# Fitting a nanobody to a helical DUSAM domain protein

A surface that mixes oily and polar side chains poses a double problem: a binder must cover the hydrocarbon while leaving the polar groups with partners or access to water. The site on this DUSAM domain-containing protein from Myxococcaceae was such a surface, formed mostly by helices and bordered by the chain's N-terminus.

Target sequence: MPDQRDWDAVSDLDRDLRNGTALEITEELRDLLRRTAVDVAIPAAEAERALQREADAATLTTEVARRIREGSRRLSRALTESTRRQEAGDMNGARQALRDAQAVEVVPLYVDIAQIQLESLDGD

Starting nanobody: QVQLVESGGGLVQAEGSLRLSCLVSGDISSLYLIGWYRQAPGKQREFVARIFGDGFIDYADSVRGRFTISKDNSKKTLYLQMGSLQPEDTAVYYCRLFSGRDYWGQGTQVTVSS

Predicted starting complex, target first:
């Protein structure tokens, strides 16, 4: 399970980078990026290479934050559309909205939440 | 073991306000998707509001602008500030957490009199 503090930290760092704050490469930052890269399905070897240079670590930070942000918005849209279809009596369409989001999602947490919701629809 | 306990429901006059709380207890490290649902008598349970782990907030159209969802991660507590309440908001309000599996609270009754 991702750690909420880790995701908050990487998102704050991404905001700081966009505002012109330089990234300070510390062991704490390296550990954060190692964990959060795994959280968003960036291969560990790719993350380790990025940690060799400040510019690449900044790019990694931004990519991690992007996957978190875009994944939550994708999941939000899928949940909303699924609900709309369910209320219209289209249960197959409600399930398909979630499956379509799952098919393009790389972040395991968001795939898992969509799956939990799919199972909830089947249990009803 | 994860438990969700809602509180703060009650009887309120139309145009009134209430604040609901949901305390999350047990072995849980994050509140990555947590929200509120409600069920009025004779209706299906419907979505009200939710917060994603990155802070993105989603509202049902029927409550947008009147309700505000928030959370306090240090207290593991989810809130729903309900304003401009109408009789149509009368329902049992449930907290829901997605964290490895689907968790629901027992609900708290909100009754809005005209």
């Amino acid at each position: 399970m991702p750690d909420q503090r880790d995701w908050d930290a990487v998102s704050d760092l991404d905001r700081d980078l966009r505002n012109g704050t330089a990234l300070e490469i510390t062991e704490e930052l390296r550990d954060l990026l190692r964990r959060t890269a795994v959280d968003v399905a960036i291969p560990a070897a790719e993350a380790e290479r990025a940690l060799q240079r400040e510019a690449d670590a900044a790019t990694l930070t931004t990519e991690v934050a992007r996957r978190i942000r875009e994944g939550s918005r994708r999941l939000s849209r899928a949940l909303t559309e699924s609900t709309r279809r369910q209320e219209a009596g289209d249960m197959n369409g409600a399930r398909q909205a979630l499956r379509d989001a799952q098919a393009v999602e790389v972040v395991p947490l968001y795939v898992d939440i969509a799956q939990i919701q799919l199972e909830s629809l089947d249990g009803d | 073991q994860v438990q969700l306990v809602e509180s703060g429901g009650g009887l309120v006059q139309a145009e009134g306000s209430l604040r609901l709380s949901c305390l999350v207890s047990g072995d849980i490290s994050s509140l990555y998707l947590i929200g509120w649902y409600r069920q009025a008598p004779g209706k299906q349970r419907e979505f009200v509001a939710r917060i994603f782990g990155d802070g993105f907030i989603d509202y049902a159209d029927s409550v947008r602008g009147r309700f505000t969802i928030s959370k306090d991660n240090s207290k593991k507590t989810l809130y729903l500030q309900m304003g401009s309440l109408q009789p149509e908001d009368t329902a049992v309000y449930y907290c829901r957490l997605f964290s490895g599996r689907d968790y629901w609270g027992q609900g708290t009754q909100v009754t809005v009199s005209s």

Residues are numbered sequentially along each chain, without an antibody numbering scheme. All structures were predicted, and every statement about binding was inferred from them without measurement. Each variant carried edits to the nanobody and was compared with the baseline, the best design up to that point.

## 1. Phenylalanine 52 to tryptophan

Changing phenylalanine 52 to tryptophan in CDR2 was computed to be unfavorable. The original ring lay against target Ser72, Leu75 and Ser76. Tryptophan kept these contacts and reached target Leu79 and Tyr110, but binder Arg50 lost its hydrogen bond to target Thr80. The larger ring may have gained surface at its neighbor's expense.

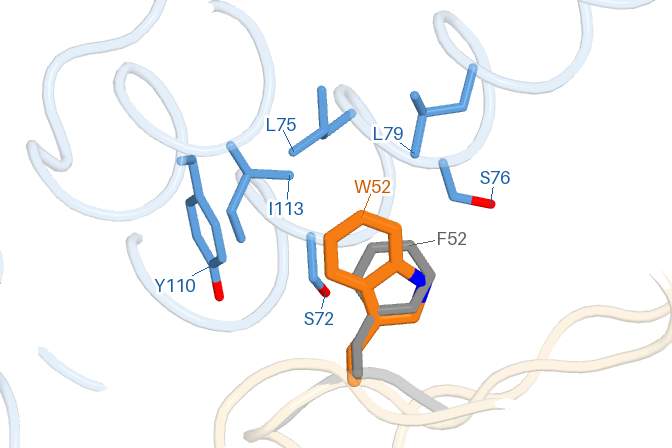
Phenylalanine 52 to tryptophan near target Ser72, Leu75, Ser76, Leu79 and Tyr110, with the old side chain gray, the new one orange and target residues blue. Dashes in these pictures mark polar contacts in a single prediction; the discussion ignores those that don't recur across predictions.

## 2. Leucine 33 to phenylalanine

The CDR1 edit of leucine 33 to phenylalanine was computed to be strongly unfavorable. Leucine had rested on target Ile113, a natural pairing of aliphatic groups. The variant yielded no reliable binding orientation, so its contacts could not be read, but a rigid ring may have been too bulky here.

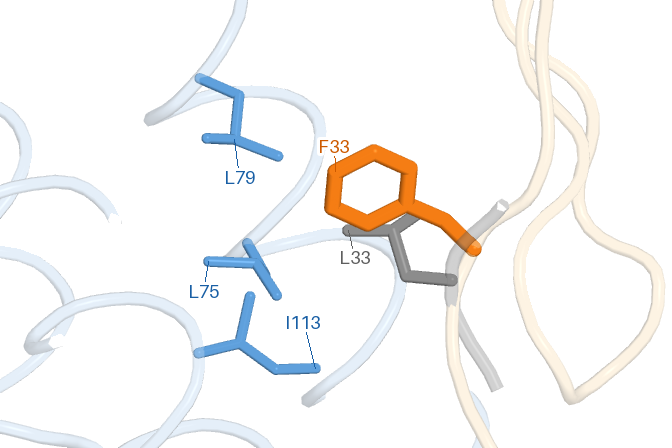
Leucine 33 to phenylalanine near target Leu75, Leu79 and Ile113.

## 3. Tyrosine 32 to tryptophan and phenylalanine 56 to threonine

Together, tyrosine 32 to tryptophan in CDR1 and phenylalanine 56 to threonine in CDR2 were computed to be unfavorable. Tryptophan covered more of the target's N-terminus but lost tyrosine's hydrogen bonds to the backbone of target Pro2, Asp3 and Gln4. Threonine traded packing on target Arg73 and Ser76 for a hydrogen bond to Ser72. Either loss could have mattered.

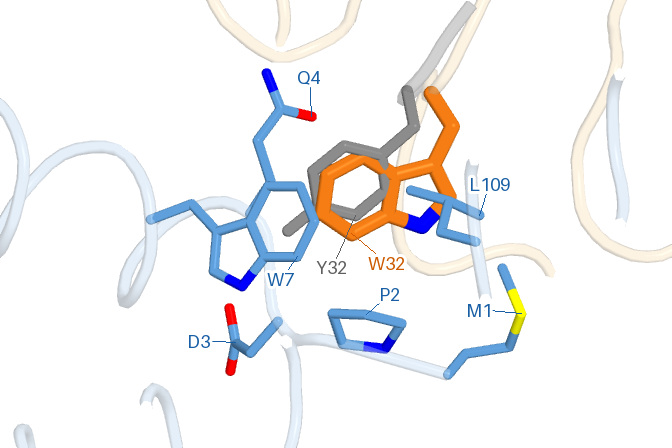
Tyrosine 32 to tryptophan among target Met1, Pro2, Asp3, Gln4, Trp7 and Leu109.

## 4. Leucine 31 to isoleucine

Leucine 31 to isoleucine, in CDR1, was computed to be favorable and entered the baseline. Both isomers only grazed target Gln4, and binder Tyr32 actually lost its packing on Gln4 and its hydrogen bonds to the target backbone at Asp3 and Gln4. The contacts did not explain the gain, although branching nearer the backbone might have altered the loop's preferred shape.

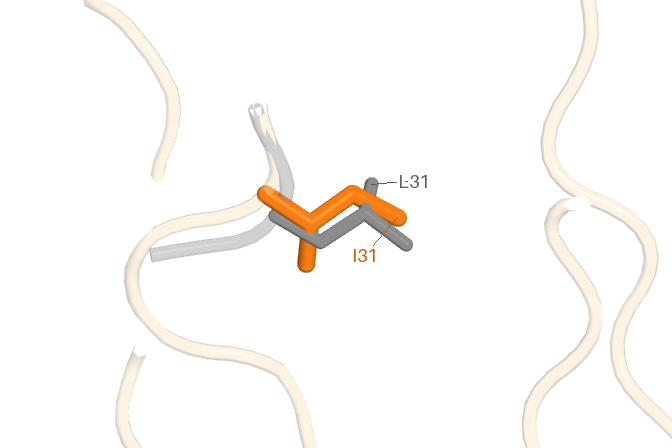
Leucine 31 to isoleucine, with no target residue near enough to be drawn.

## 5. Glycine 100 to arginine

In CDR3, glycine 100 to arginine was computed to be neutral, and the baseline stood. Arginine, like glycine, only brushed target Met1 and Ile116. Its long, charged side chain found no firm partner and probably remained in water.

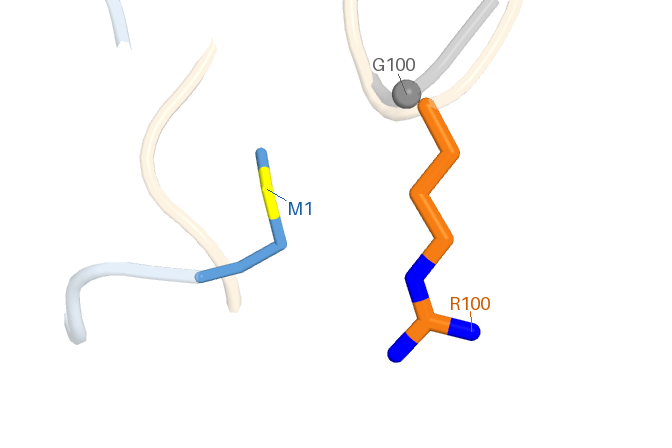
Glycine 100 to arginine near target Met1.

## 6. Arginine 50 to glutamine and glycine 100 to serine

Pairing arginine 50 to glutamine in CDR2 with glycine 100 to serine was computed to be highly unfavorable. Arginine had lain against target Leu79, while glycine had been peripheral. No dependable complex was predicted. Since position 100 had tolerated arginine, losing the reach and charge of binder Arg50 was the likelier cause, though this was not isolated.

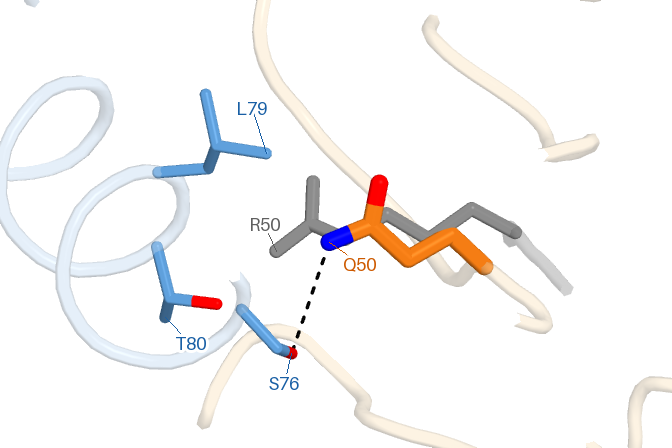
Arginine 50 to glutamine near target Ser76, Leu79 and Thr80.

## 7. Phenylalanine 98 to methionine

A favorable result was computed for phenylalanine 98 to methionine in CDR3, and the edit joined Ile31 in the baseline. Both side chains packed against target Ile113 and Ile116. With the partners unchanged, one plausible explanation was that flexible methionine fitted these branched residues better than a flat ring did.

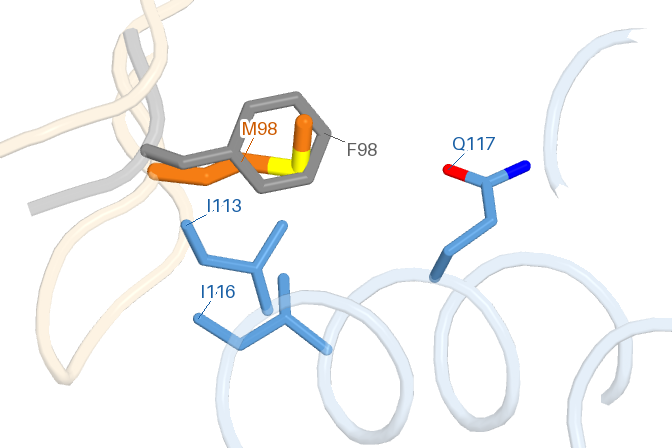
Phenylalanine 98 to methionine beside target Ile113, Ile116 and Gln117.

## 8. Phenylalanine 52 to valine and glycine 100 to serine

The variant combining phenylalanine 52 to valine with glycine 100 to serine was computed to be very unfavorable. In this baseline the ring spanned target Ser72, Leu75, Ser76 and Leu79, whereas valine reached only Ser72. Serine, like glycine, hardly met target Ile116. Uncovering the two leucines was the more apparent cost, although serine could have contributed.

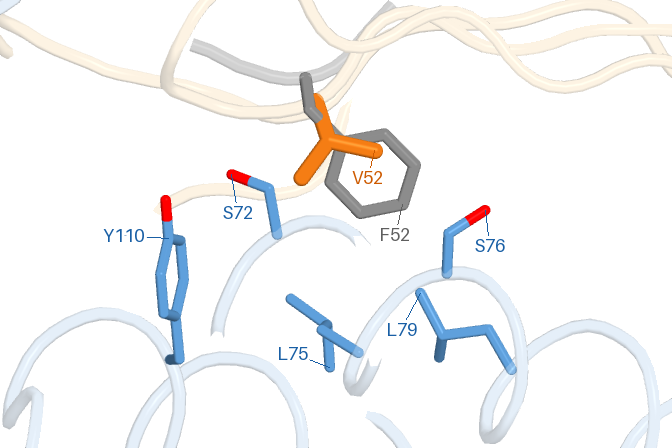
Phenylalanine 52 to valine near target Ser72, Leu75, Ser76, Leu79 and Tyr110.

## 9. Phenylalanine 52 to aspartate

Phenylalanine 52 to aspartate, made alone, was computed to be strongly unfavorable. Aspartate gave up the ring's packing and merely skimmed target Ser72, Arg73 and Ser76. Binder Arg50 regained its hydrogen bond to target Thr80, but binder Gly53 lost its backbone bond to target Gln4. A short carboxylate was presumably a poor cover for a leucine-lined surface.

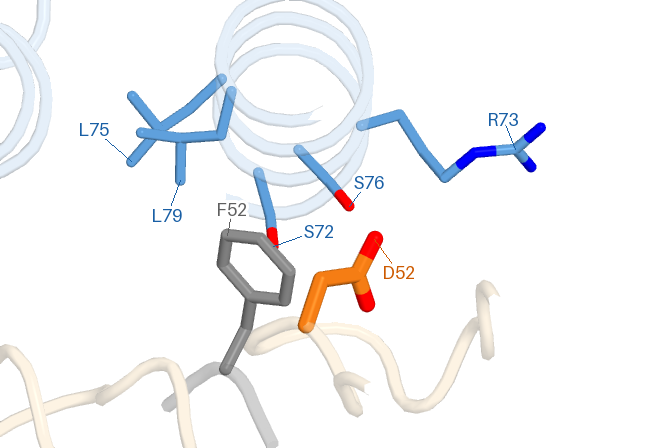
Phenylalanine 52 to aspartate near target Ser72, Arg73, Leu75, Ser76 and Leu79.

## 10. Isoleucine 31 to phenylalanine and phenylalanine 56 to isoleucine

Isoleucine 31 to phenylalanine with phenylalanine 56 to isoleucine was computed to be markedly unfavorable. In the current baseline, Ile31 nestled against target Pro2, Asp3, Gln4, Trp7 and Leu109 and shared a backbone hydrogen bond with Pro2. Its replacement only grazed Gln4, while binder Ile56 kept target Arg73 but lost Ser76.

The nanobody also shifted, and binder Asp54 lost its salt bridge to target Arg73. Either edit might have displaced it.

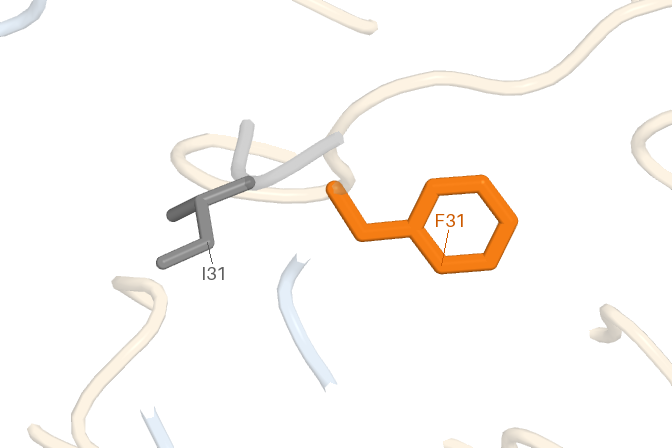
Isoleucine 31 to phenylalanine, with the old binder laid onto the new pose and no target residue close enough to draw.

## 11. Leucine 33 to glutamate

A large unfavorable effect was computed for leucine 33 to glutamate. The model no longer settled on a trustworthy complex. Leucine had covered target Ile113, and placing a carboxylate there would probably strip it of water without supplying a partner. With the phenylalanine result, this suggested that both shape and polarity mattered.

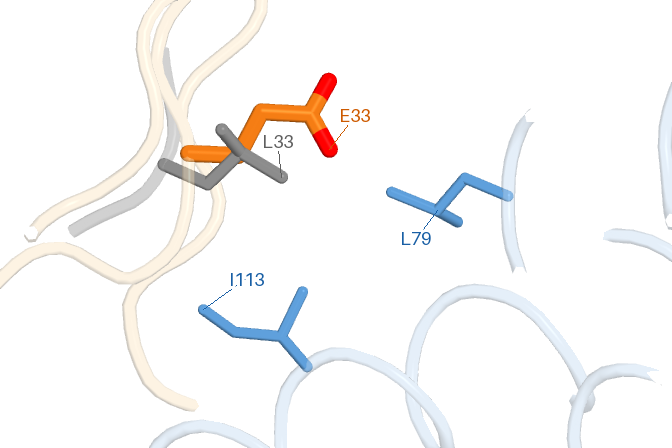
Leucine 33 to glutamate near target Leu79 and Ile113, with the variant laid onto the earlier design's pose.

## 12. Arginine 101 to alanine

Arginine 101 to alanine, in CDR3, was computed to make little difference and was not kept. Both residues had only glancing contact with target Ile116, so the charge and length of arginine apparently contributed little.

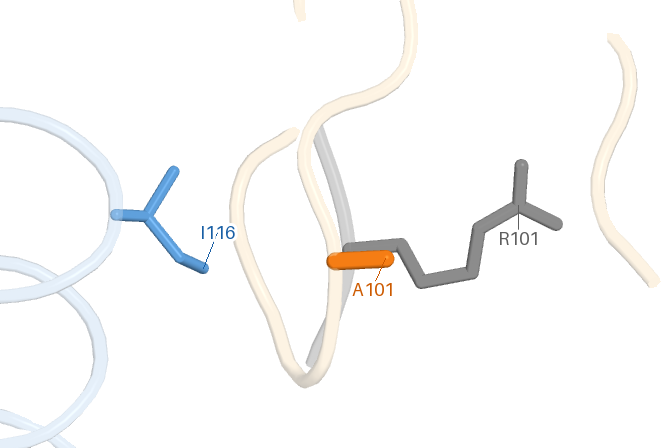
Arginine 101 to alanine near target Ile116.

## 13. Arginine 96 to tyrosine

Changing arginine 96 to tyrosine in CDR3 was computed to be highly unfavorable. Tyrosine preserved the hydrogen bond to target Gln117, but CDR1 rearranged its contacts. Binder Ile31 lost target Pro2 and Asp3, while binder Tyr32 gained target Met1, Leu109 and Ile113. Arginine may therefore have supported the arrangement of the loops beyond providing a single bond.

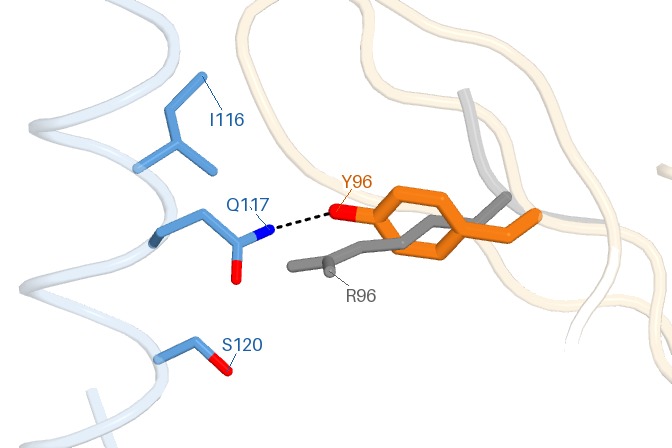
Arginine 96 to tyrosine near target Ile116, Gln117 and Ser120.

## 14. Aspartate 58 to asparagine

For aspartate 58 to asparagine in CDR2, the computed effect was negligible, and aspartate stayed. Its hydrogen bond to target Ser76 gave way to faint contact with Ser76 and Thr80. Water may have been able to replace that bond at little cost.

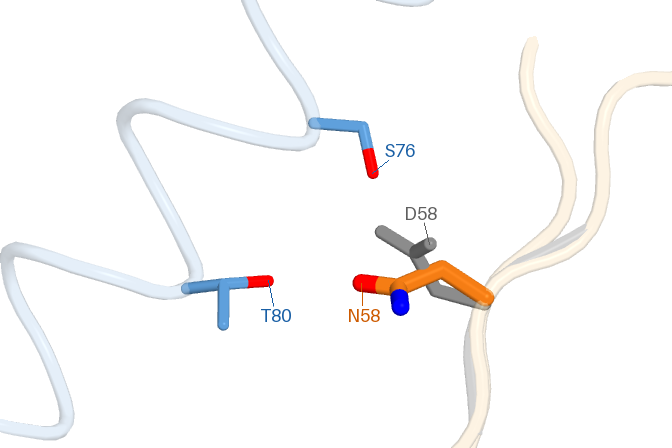
Aspartate 58 to asparagine near target Ser76 and Thr80.

## 15. Leucine 33 to tyrosine and phenylalanine 56 to aspartate

Leucine 33 to tyrosine together with phenylalanine 56 to aspartate was computed to be severely unfavorable. The original residues had packed on target Ile113 and on target Arg73 and Ser76, respectively, and the variant had no reliable placement. This echoed the earlier aromatic edit at position 33, but the two edits' shares could not be separated.

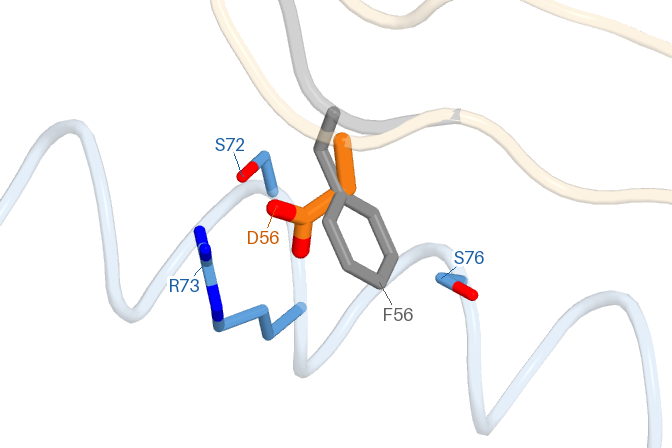
Phenylalanine 56 to aspartate near target Ser72, Arg73 and Ser76, with the variant laid onto the earlier design's pose.

## 16. Isoleucine 31 to proline and phenylalanine 52 to methionine

The combination of isoleucine 31 to proline and phenylalanine 52 to methionine was computed to be favorable, and both edits entered the baseline. Proline lost the backbone hydrogen bond to target Pro2 but retained the packing on Pro2, Asp3, Gln4, Trp7 and Leu109. Methionine kept target Ser72, Leu75 and Ser76 while releasing Leu79.

In the binder's framework, Phe47 now met target Thr80 and Thr83, and Glu46 met target Glu87, although binder Asp54 and Asp58 each lost a contact. Proline may have stiffened CDR1, and methionine may have let the framework settle closer. Neither edit was tested alone.

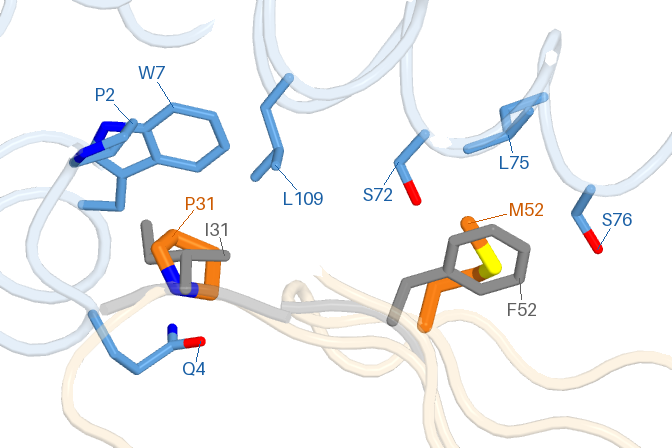
Isoleucine 31 to proline and phenylalanine 52 to methionine near target Pro2, Gln4, Trp7, Ser72, Leu75, Ser76 and Leu109.

## 17. Phenylalanine 56 to aspartate

On its own, phenylalanine 56 to aspartate was computed to be unfavorable. Packing on target Arg73 and Ser76 was replaced by a hydrogen bond to Ser76, with no salt bridge to the arginine. Despite small gains elsewhere, the binder lost two framework contacts and the bond from its Gly53 to target Gln4. The ring's broad face evidently suited this spot better than a complementary charge.

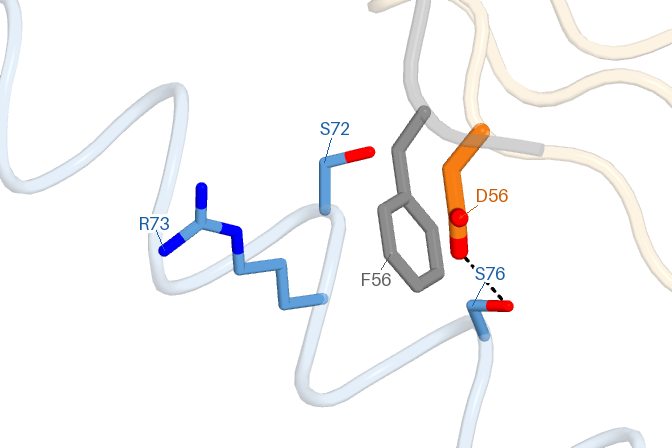
Phenylalanine 56 to aspartate near target Ser72, Arg73 and Ser76.

## 18. Glycine 100 to phenylalanine

Glycine 100 to phenylalanine was computed to be roughly neutral, leaving the baseline unchanged. Where glycine had made only marginal contact, the ring packed against target Met1, Pro2 and Leu109. Covering a possibly mobile chain end seemed to offer little.

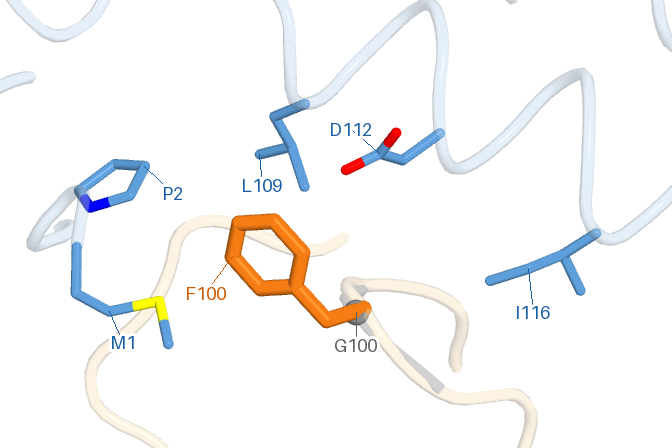
Glycine 100 to phenylalanine near target Met1, Pro2, Leu109, Asp112 and Ile116.

## 19. Serine 30 to lysine and serine 99 to leucine

An unfavorable outcome was computed for serine 30 to lysine in CDR1 with serine 99 to leucine in CDR3. Both serines had lightly touched the target. Lysine packed on target Met1, leucine found no consistent partner, and binder Met98 gained target Gln117. These contacts did not account for the decline.

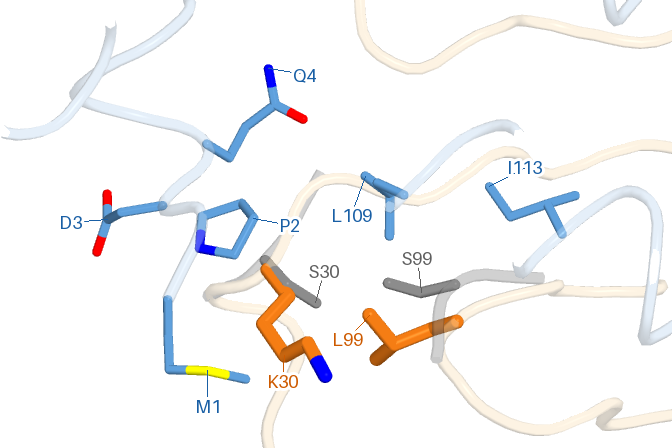
Serine 30 to lysine and serine 99 to leucine near target Met1, Pro2, Gln4, Leu109 and Ile113.

## What the predictions favored

The best design was variant 16, which differed from the start by Pro31, Met52 and Met98. It was computed to be far more favorable than the starting nanobody, and its interface was predicted with confidence.

Final nanobody: QVQLVESGGGLVQAEGSLRLSCLVSGDISSPYLIGWYRQAPGKQREFVARIMGDGFIDYADSVRGRFTISKDNSKKTLYLQMGSLQPEDTAVYYCRLMSGRDYWGQGTQVTVSS

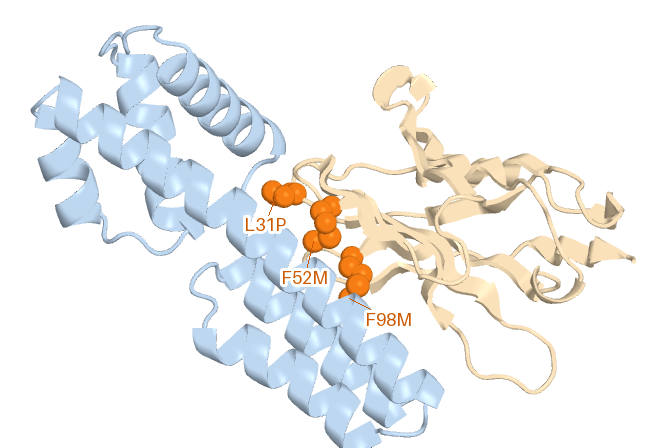
The final complex, with the target pale blue, the binder pale orange and side chains that differ from the start shown as orange spheres.

The predictions favored nonpolar side chains of well-matched size at the center of the interface. Binder Leu33 and Met98 covered target Ile113, with Met98 also reaching Ile116. Compact binder Pro31 fitted against the target's N-terminus, Trp7 and Leu109. Position 52 did best with a medium-sized hydrophobic residue over target Leu75, and position 56 with a ring over target Arg73 and Ser76.

Polar contacts surrounded this packing. Binder Arg50 bonded to target Ser76 and Thr80, binder Asp54 to target Ser72 and Arg73, and binder Arg96 to target Gln117. The binder backbone at Ser29 and Gly53 held target Gln4. Of these, the predictions supported keeping Arg96 and, less directly, Arg50, while Asp54 was never varied.

The tested edits at binder positions 58, 100 and 101 mattered little when made singly. The predictions argued against aromatic or acidic residues at 33, tryptophan or short side chains at 52, aspartate at 56 and tyrosine at 96, and they favored a close fit over simply adding bulk.